# Designing a minibinder against a bacterial DUF222 domain-containing protein

This site on a bacterial DUF222 domain-containing protein mixes greasy side chains with charged groups and exposed loop backbone. A binder has to cover the hydrophobic patches while replacing the hydrogen bonds that nearby polar groups would otherwise make with water.

Target sequence: MFDDELLSMAAYDLKVRQRLLDEGKLTGGYNPEMESVHRRNAARLREIVGEIGWPTISKVGPEASEAAWLIVQHSIGEPELMRASLAMMTAASDDVDPKHIAYLHDRICVFEGRPQRYGTQFDENLRMCPVEDRTEVNRLRRTVGLAEHSDDVILDVHDGSAADDGADRTEYEQWRKKAGWTK

Starting 67-residue minibinder: RREEKKKRIKKFLKSPDQLEELEYYFTFRFYISPSFYKVLYEALSEEFGSKNSSGDPIIASLLRRLR

All structures and outcomes here are computed rather than measured. Each trial mutates the current lead, initially the starting design, and is compared with it.

## Trial 1: K11D/F36Y

Introduced into the binder, K11D/F36Y gives a much lower predicted affinity. In the lead, K11 forms a salt bridge with target D152, and F36 lies against target L126. The variant cannot be placed reliably. Repulsion between aspartates is a plausible cause, though the new hydroxyl may also matter.

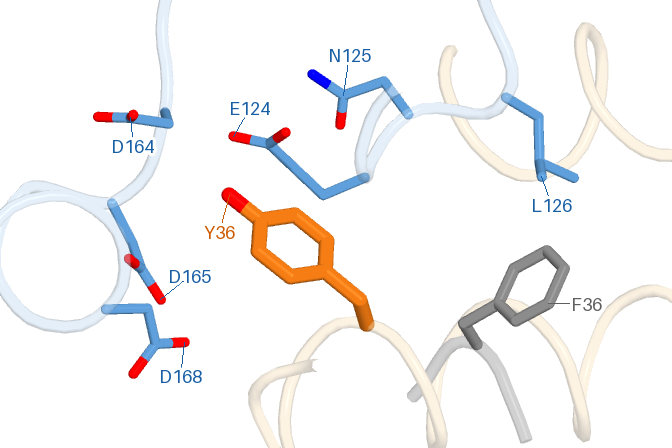
F36Y near target N125 and L126, with the old side chain gray, the new one orange and target residues blue. In every panel, a dashed line is a polar contact in that particular model; some don't hold up in repeat predictions, and the text doesn't count them.

## Trial 2: Q18R/R29Q/Y37H

Should the binder carry Q18R/R29Q/Y37H, its affinity is expected to fall sharply. The lead's Q18 and R29 hydrogen-bond to the target backbone at E148 and F122 respectively, while its Y37 touches target L21. No dependable complex emerges, and the three effects cannot be separated.

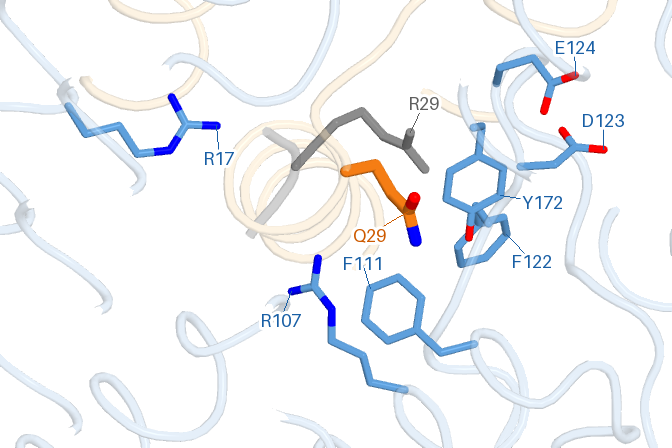
R29Q near target R17, F122 and E124.

## Trial 3: E21K/S35E

In the prediction, E21K/S35E appears to compromise binding severely. Binder E21 pairs with target R141 and hydrogen-bonds to target Y103, whereas binder S35 has no stable contact. The new geometry is uncertain, but a lysine facing arginine is the likelier problem.

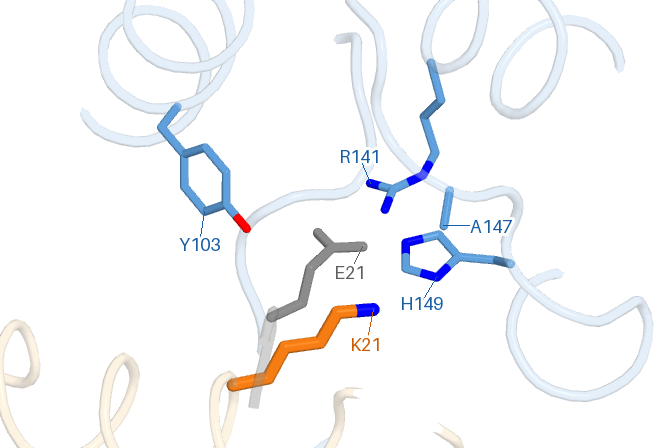
E21K near target Y103 and R141.

## Trial 4: K5N/F36W

With K5N/F36W introduced, modelled affinity is far weaker. The lead's K5 hydrogen-bonds to target N125, next to the leucine that binder F36 covers. Asparagine may fall short, or the indole may crowd this loop; the model is too uncertain to say.

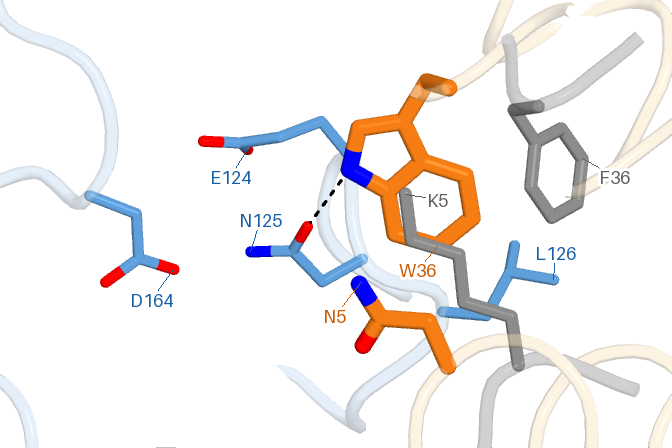
K5N and F36W near target N125, L126 and D164.

## Trial 5: R8N/Q18I

If the binder carries R8N/Q18I, predicted affinity drops steeply. Binder R8 bonds to the backbone of target N125 and pairs with target D156, despite lying close to target R127. Asparagine gives up that charge, and isoleucine cannot reproduce binder Q18's hydrogen bond. Without a trustworthy complex, neither can be singled out.

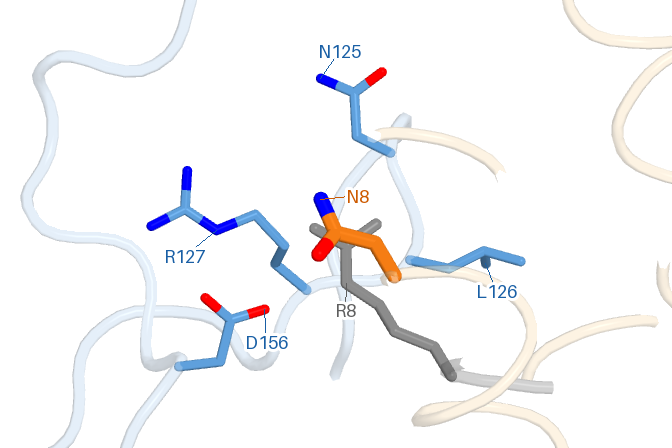
R8N near target N125, R127 and D156.

## Trial 6: L22K/Y31W/I32L

As modelled, L22K/Y31W/I32L appears to weaken binding greatly. Binder L22 rests on target L126, while binder Y31 and I32 follow the target loop around L26 and T27. The variant finds no convincing fit, possibly because lysine brings a charge into a hydrophobic contact.

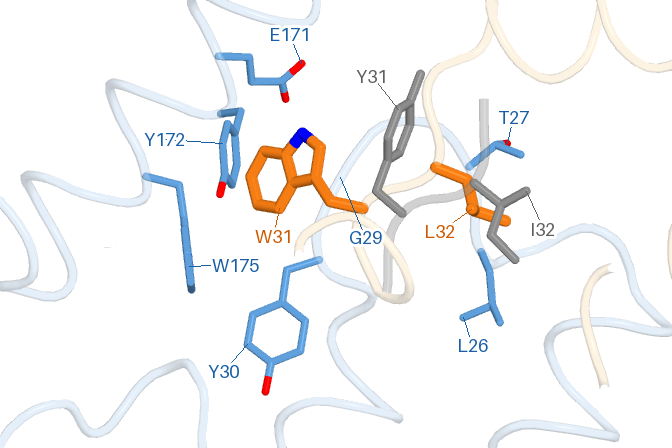
Y31W and I32L near target L26 and T27.

## Trial 7: F12T/R29E/R65M

Introducing F12T/R29E/R65M leaves computed affinity much reduced. The lead's F12 covers target F122 and L126, its R29 lies along target E124, and its R65 meets target Q18. The new contacts are unresolved, but lost aromatic packing and repulsion from E124 could both contribute.

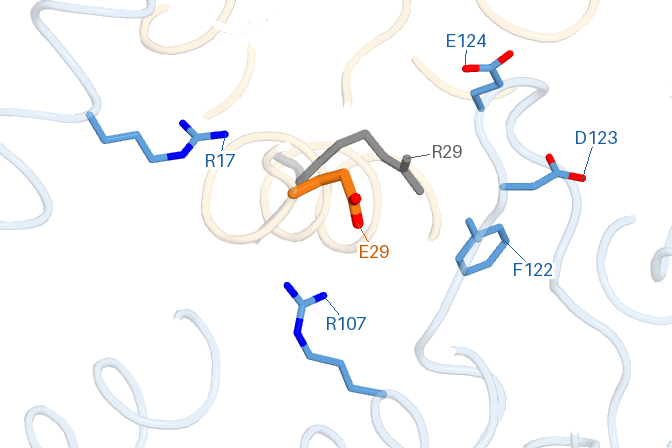
R29E near target R17, D123 and E124.

## Trial 8: Y24Q

Should the binder carry Y24Q alone, its predicted affinity falls a long way. Binder Y24 nestles against target W69 and Y103, and the glutamine variant has no well-defined placement. I infer that a flexible amide substitutes poorly for a flat ring against these aromatics.

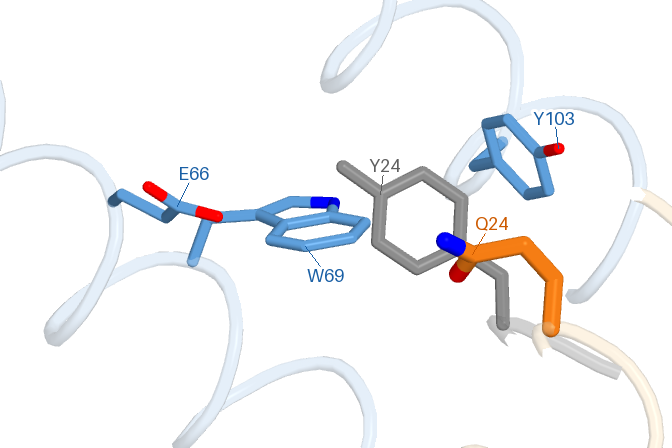
Y24Q near target W69 and Y103.

## Trial 9: F30P/S54E

By the calculation, F30P/S54E appears to damage binding badly. Binder F30 sits among target H38, H74 and I76, while binder S54 makes no lasting contact. Proline removes the aromatic ring and constrains the loop, which probably explains why no reliable complex is found.

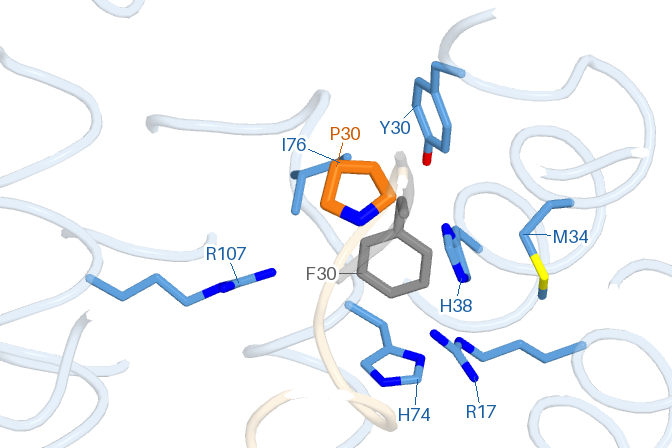
F30P, overlaid on the lead's pose, near target H38, H74 and I76.

## Trial 10: R8E/F12M/E21D

Built into the binder, R8E/F12M/E21D gives far poorer predicted affinity. The mutations reverse the charge facing target D156, remove the ring against target F122 and shorten the acid that reaches target R141. Any could be responsible, and the variant's contacts cannot be read with confidence.

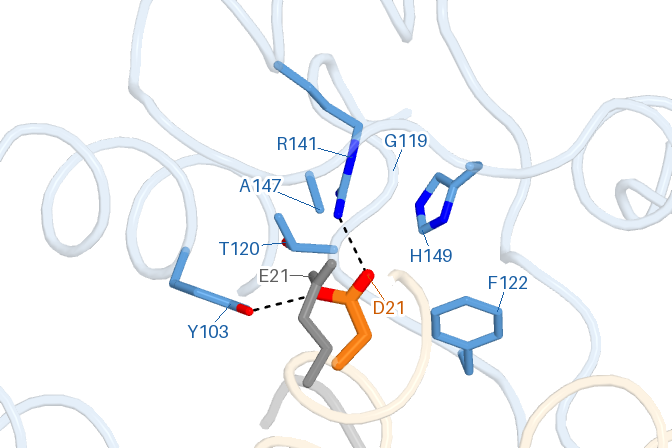
E21D near target Y103, R141 and H149.

## Trial 11: L22Y/I32A

If the binder takes L22Y/I32A, affinity is expected to decline steeply. No credible arrangement emerges, perhaps because tyrosine is too bulky against target L126. Binder I32 bonds to target L26 backbone to backbone, which alanine could also do, so that contact alone does not explain the loss.

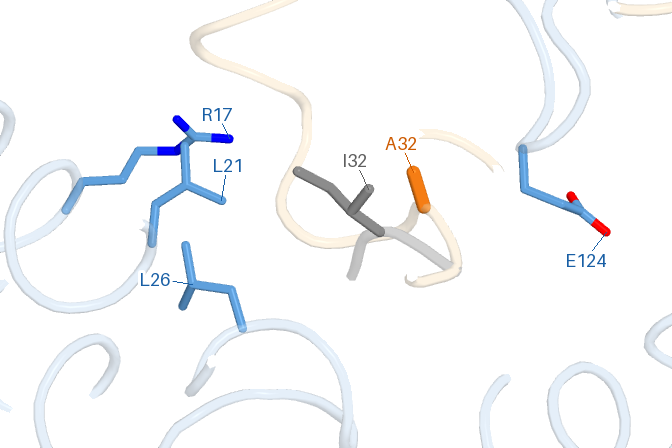
I32A, overlaid on the lead's pose, near target L21 and L26.

## Trial 12: Y25W

In the prediction, Y25W appears to boost binding. The tyrosine touches target F122 and L126 and hydrogen-bonds to the backbone of target D123. Tryptophan keeps these interactions, adds a bond to the F122 backbone and reaches target E124. Binder Q18 and R29 lose their bonds to the target backbone, but the broader ring apparently more than compensates. This variant becomes the current lead.

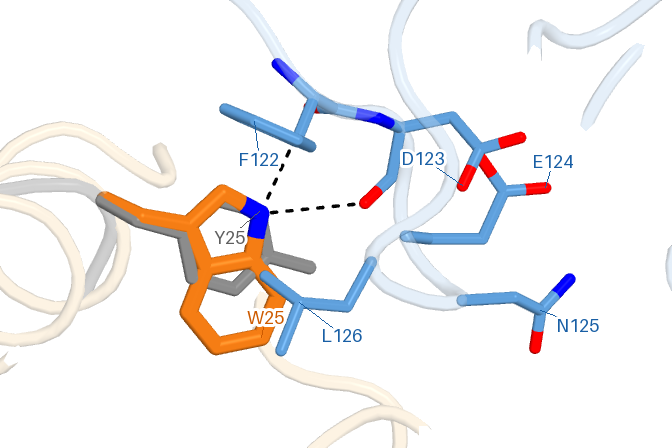
Y25W near target F122, D123, E124 and L126.

## Trial 13: R29M

Introduced into this lead, R29M gives a greatly diminished modelled affinity. Binder R29 lies along target E124 and bonds through its own backbone to target R17. Methionine could keep that backbone bond, yet the variant cannot be positioned with confidence. This suggests that arginine's charged head matters beside the acidic loop.

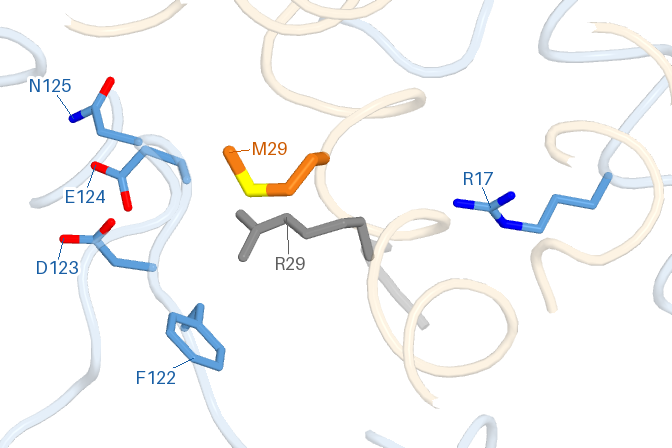
R29M, overlaid on the lead's pose, near target R17 and E124.

## Trial 14: R8N/Y24H/T27I

Should the binder carry R8N/Y24H/T27I, its affinity is predicted to rise. Binder N8 keeps the bond to target N125's backbone and no longer puts a positive charge beside target R127. The salt bridge to target D156 passes to binder K11, which gives up its bridge to target D152.

Binder H24 retains ring contact with target W69 and Y103 and adds a hydrogen bond to the latter. Binder I27 preserves the backbone bonds to target R17 and H74 while reaching target L14, and binder R65 loses its packing against target Q18. No mutation can take sole credit, although R8N, also present in trial 5, is evidently tolerated here. All three carry forward.

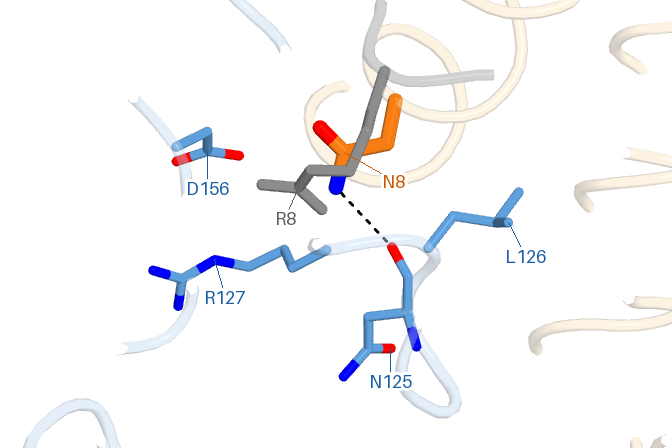
R8N near target N125, L126, R127 and D156.

## Trial 15: I32T/F36N

As computed, I32T/F36N appears to impair binding heavily. The lead's F36 covers target N125 and L126, and its I32 makes the backbone link to target L26. The variant's placement is unclear, but both replacements are more polar, so lost hydrophobic surface is a reasonable guess.

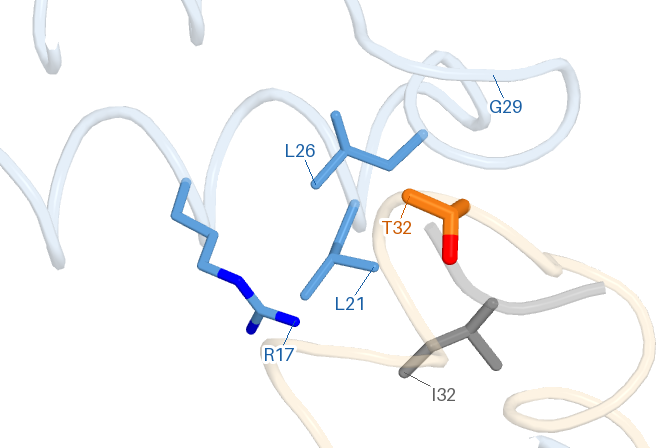
I32T, overlaid on the lead's pose, near target L21 and L26.

## Trial 16: F28D/Y37R

Introducing F28D/Y37R gives an improved predicted affinity. Binder F28 lies against target W69, L70, Q73 and H74. Aspartate instead hydrogen-bonds to Q73 and H74 and settles against target R107, keeping its backbone bond to that arginine. This polar, positively charged spot plausibly suits a carboxylate.

Where binder Y37 only grazes the target, R37 lies along target L21 and bonds to its backbone. Elsewhere, binder Q18 gains a bond to target H149, binder F26 and F30 close against target R17, and binder H24 loses its bond to target Y103. The two mutations enter the current lead together, their separate contributions unknown.

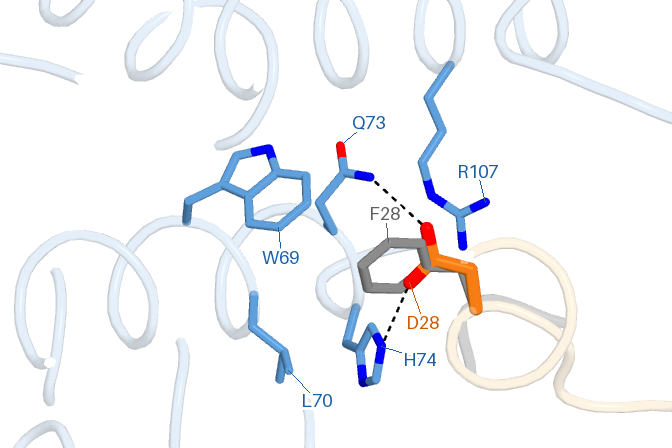
F28D near target Q73, H74 and R107.

## Trial 17: N8Q/L22I

If the binder carries N8Q/L22I, its modelled affinity falls sharply. Binder I22 still touches target L126, but the longer Q8 loses asparagine's hold on target N125 and L126 and merely brushes target D156. Binder K11 also loses its bonds to target D152 and D156, and binder F12 takes over its contact with target V153. The disturbance points to N8Q, though L22I cannot be excluded.

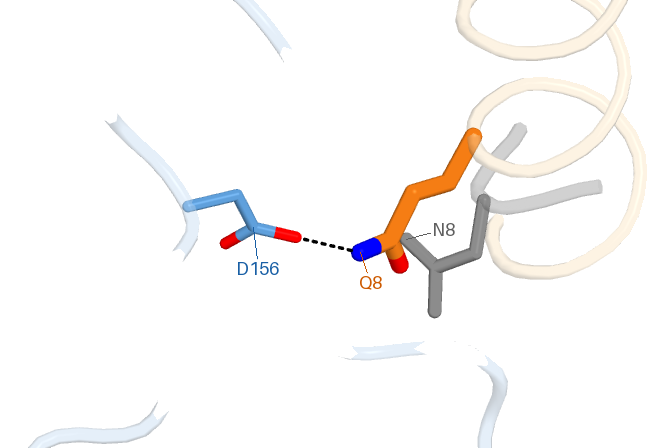
N8Q near target D156, with the earlier binder overlaid on the new pose.

## The design carrying R8N/Y24H/Y25W/T27I/F28D/Y37R

The best design is the lead from trial 16, which has a confidently modelled interface and is predicted to bind far better than the start.

Final sequence: RREEKKKNIKKFLKSPDQLEELEHWFIDRFYISPSFRKVLYEALSEEFGSKNSSGDPIIASLLRRLR

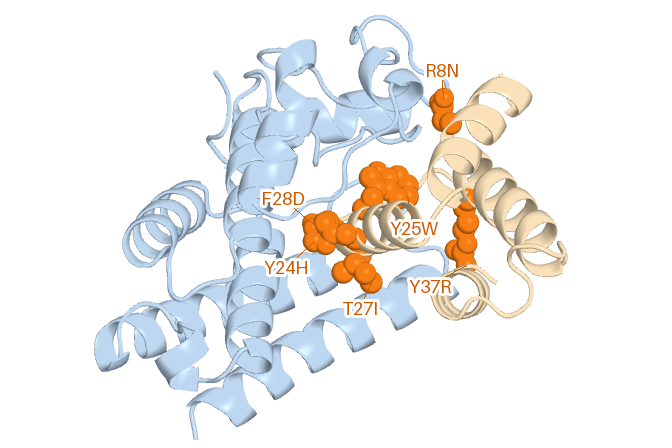
The final complex, with the target pale blue, the binder pale orange and the mutated side chains as orange spheres.

## What this target wants

The predictions favor an interface centred on the binder's second helix and the following loop. The clearest evidence, from single mutations, supports tryptophan at 25 against the target's F122–L126 loop, arginine at 29 beside target E124, and a ring at 24 against target W69 and Y103.

Combined mutations suggest, less firmly, keeping binder F12, L22 and F36 around target L126, binder F30 against target H38, H74 and I76, and binder E21 and K11 opposite complementary charges. They also favor a short amide at binder position 8, a hydrophobic side chain at 27, a carboxylate at 28 and arginine at 37.

The predictions argue against reversing the charges in salt bridges, making the hydrophobic cluster polar or bulkier, and putting proline at 30. Where the binder trades a ring for a charge favorably, the new residue finds hydrogen-bond partners on the target.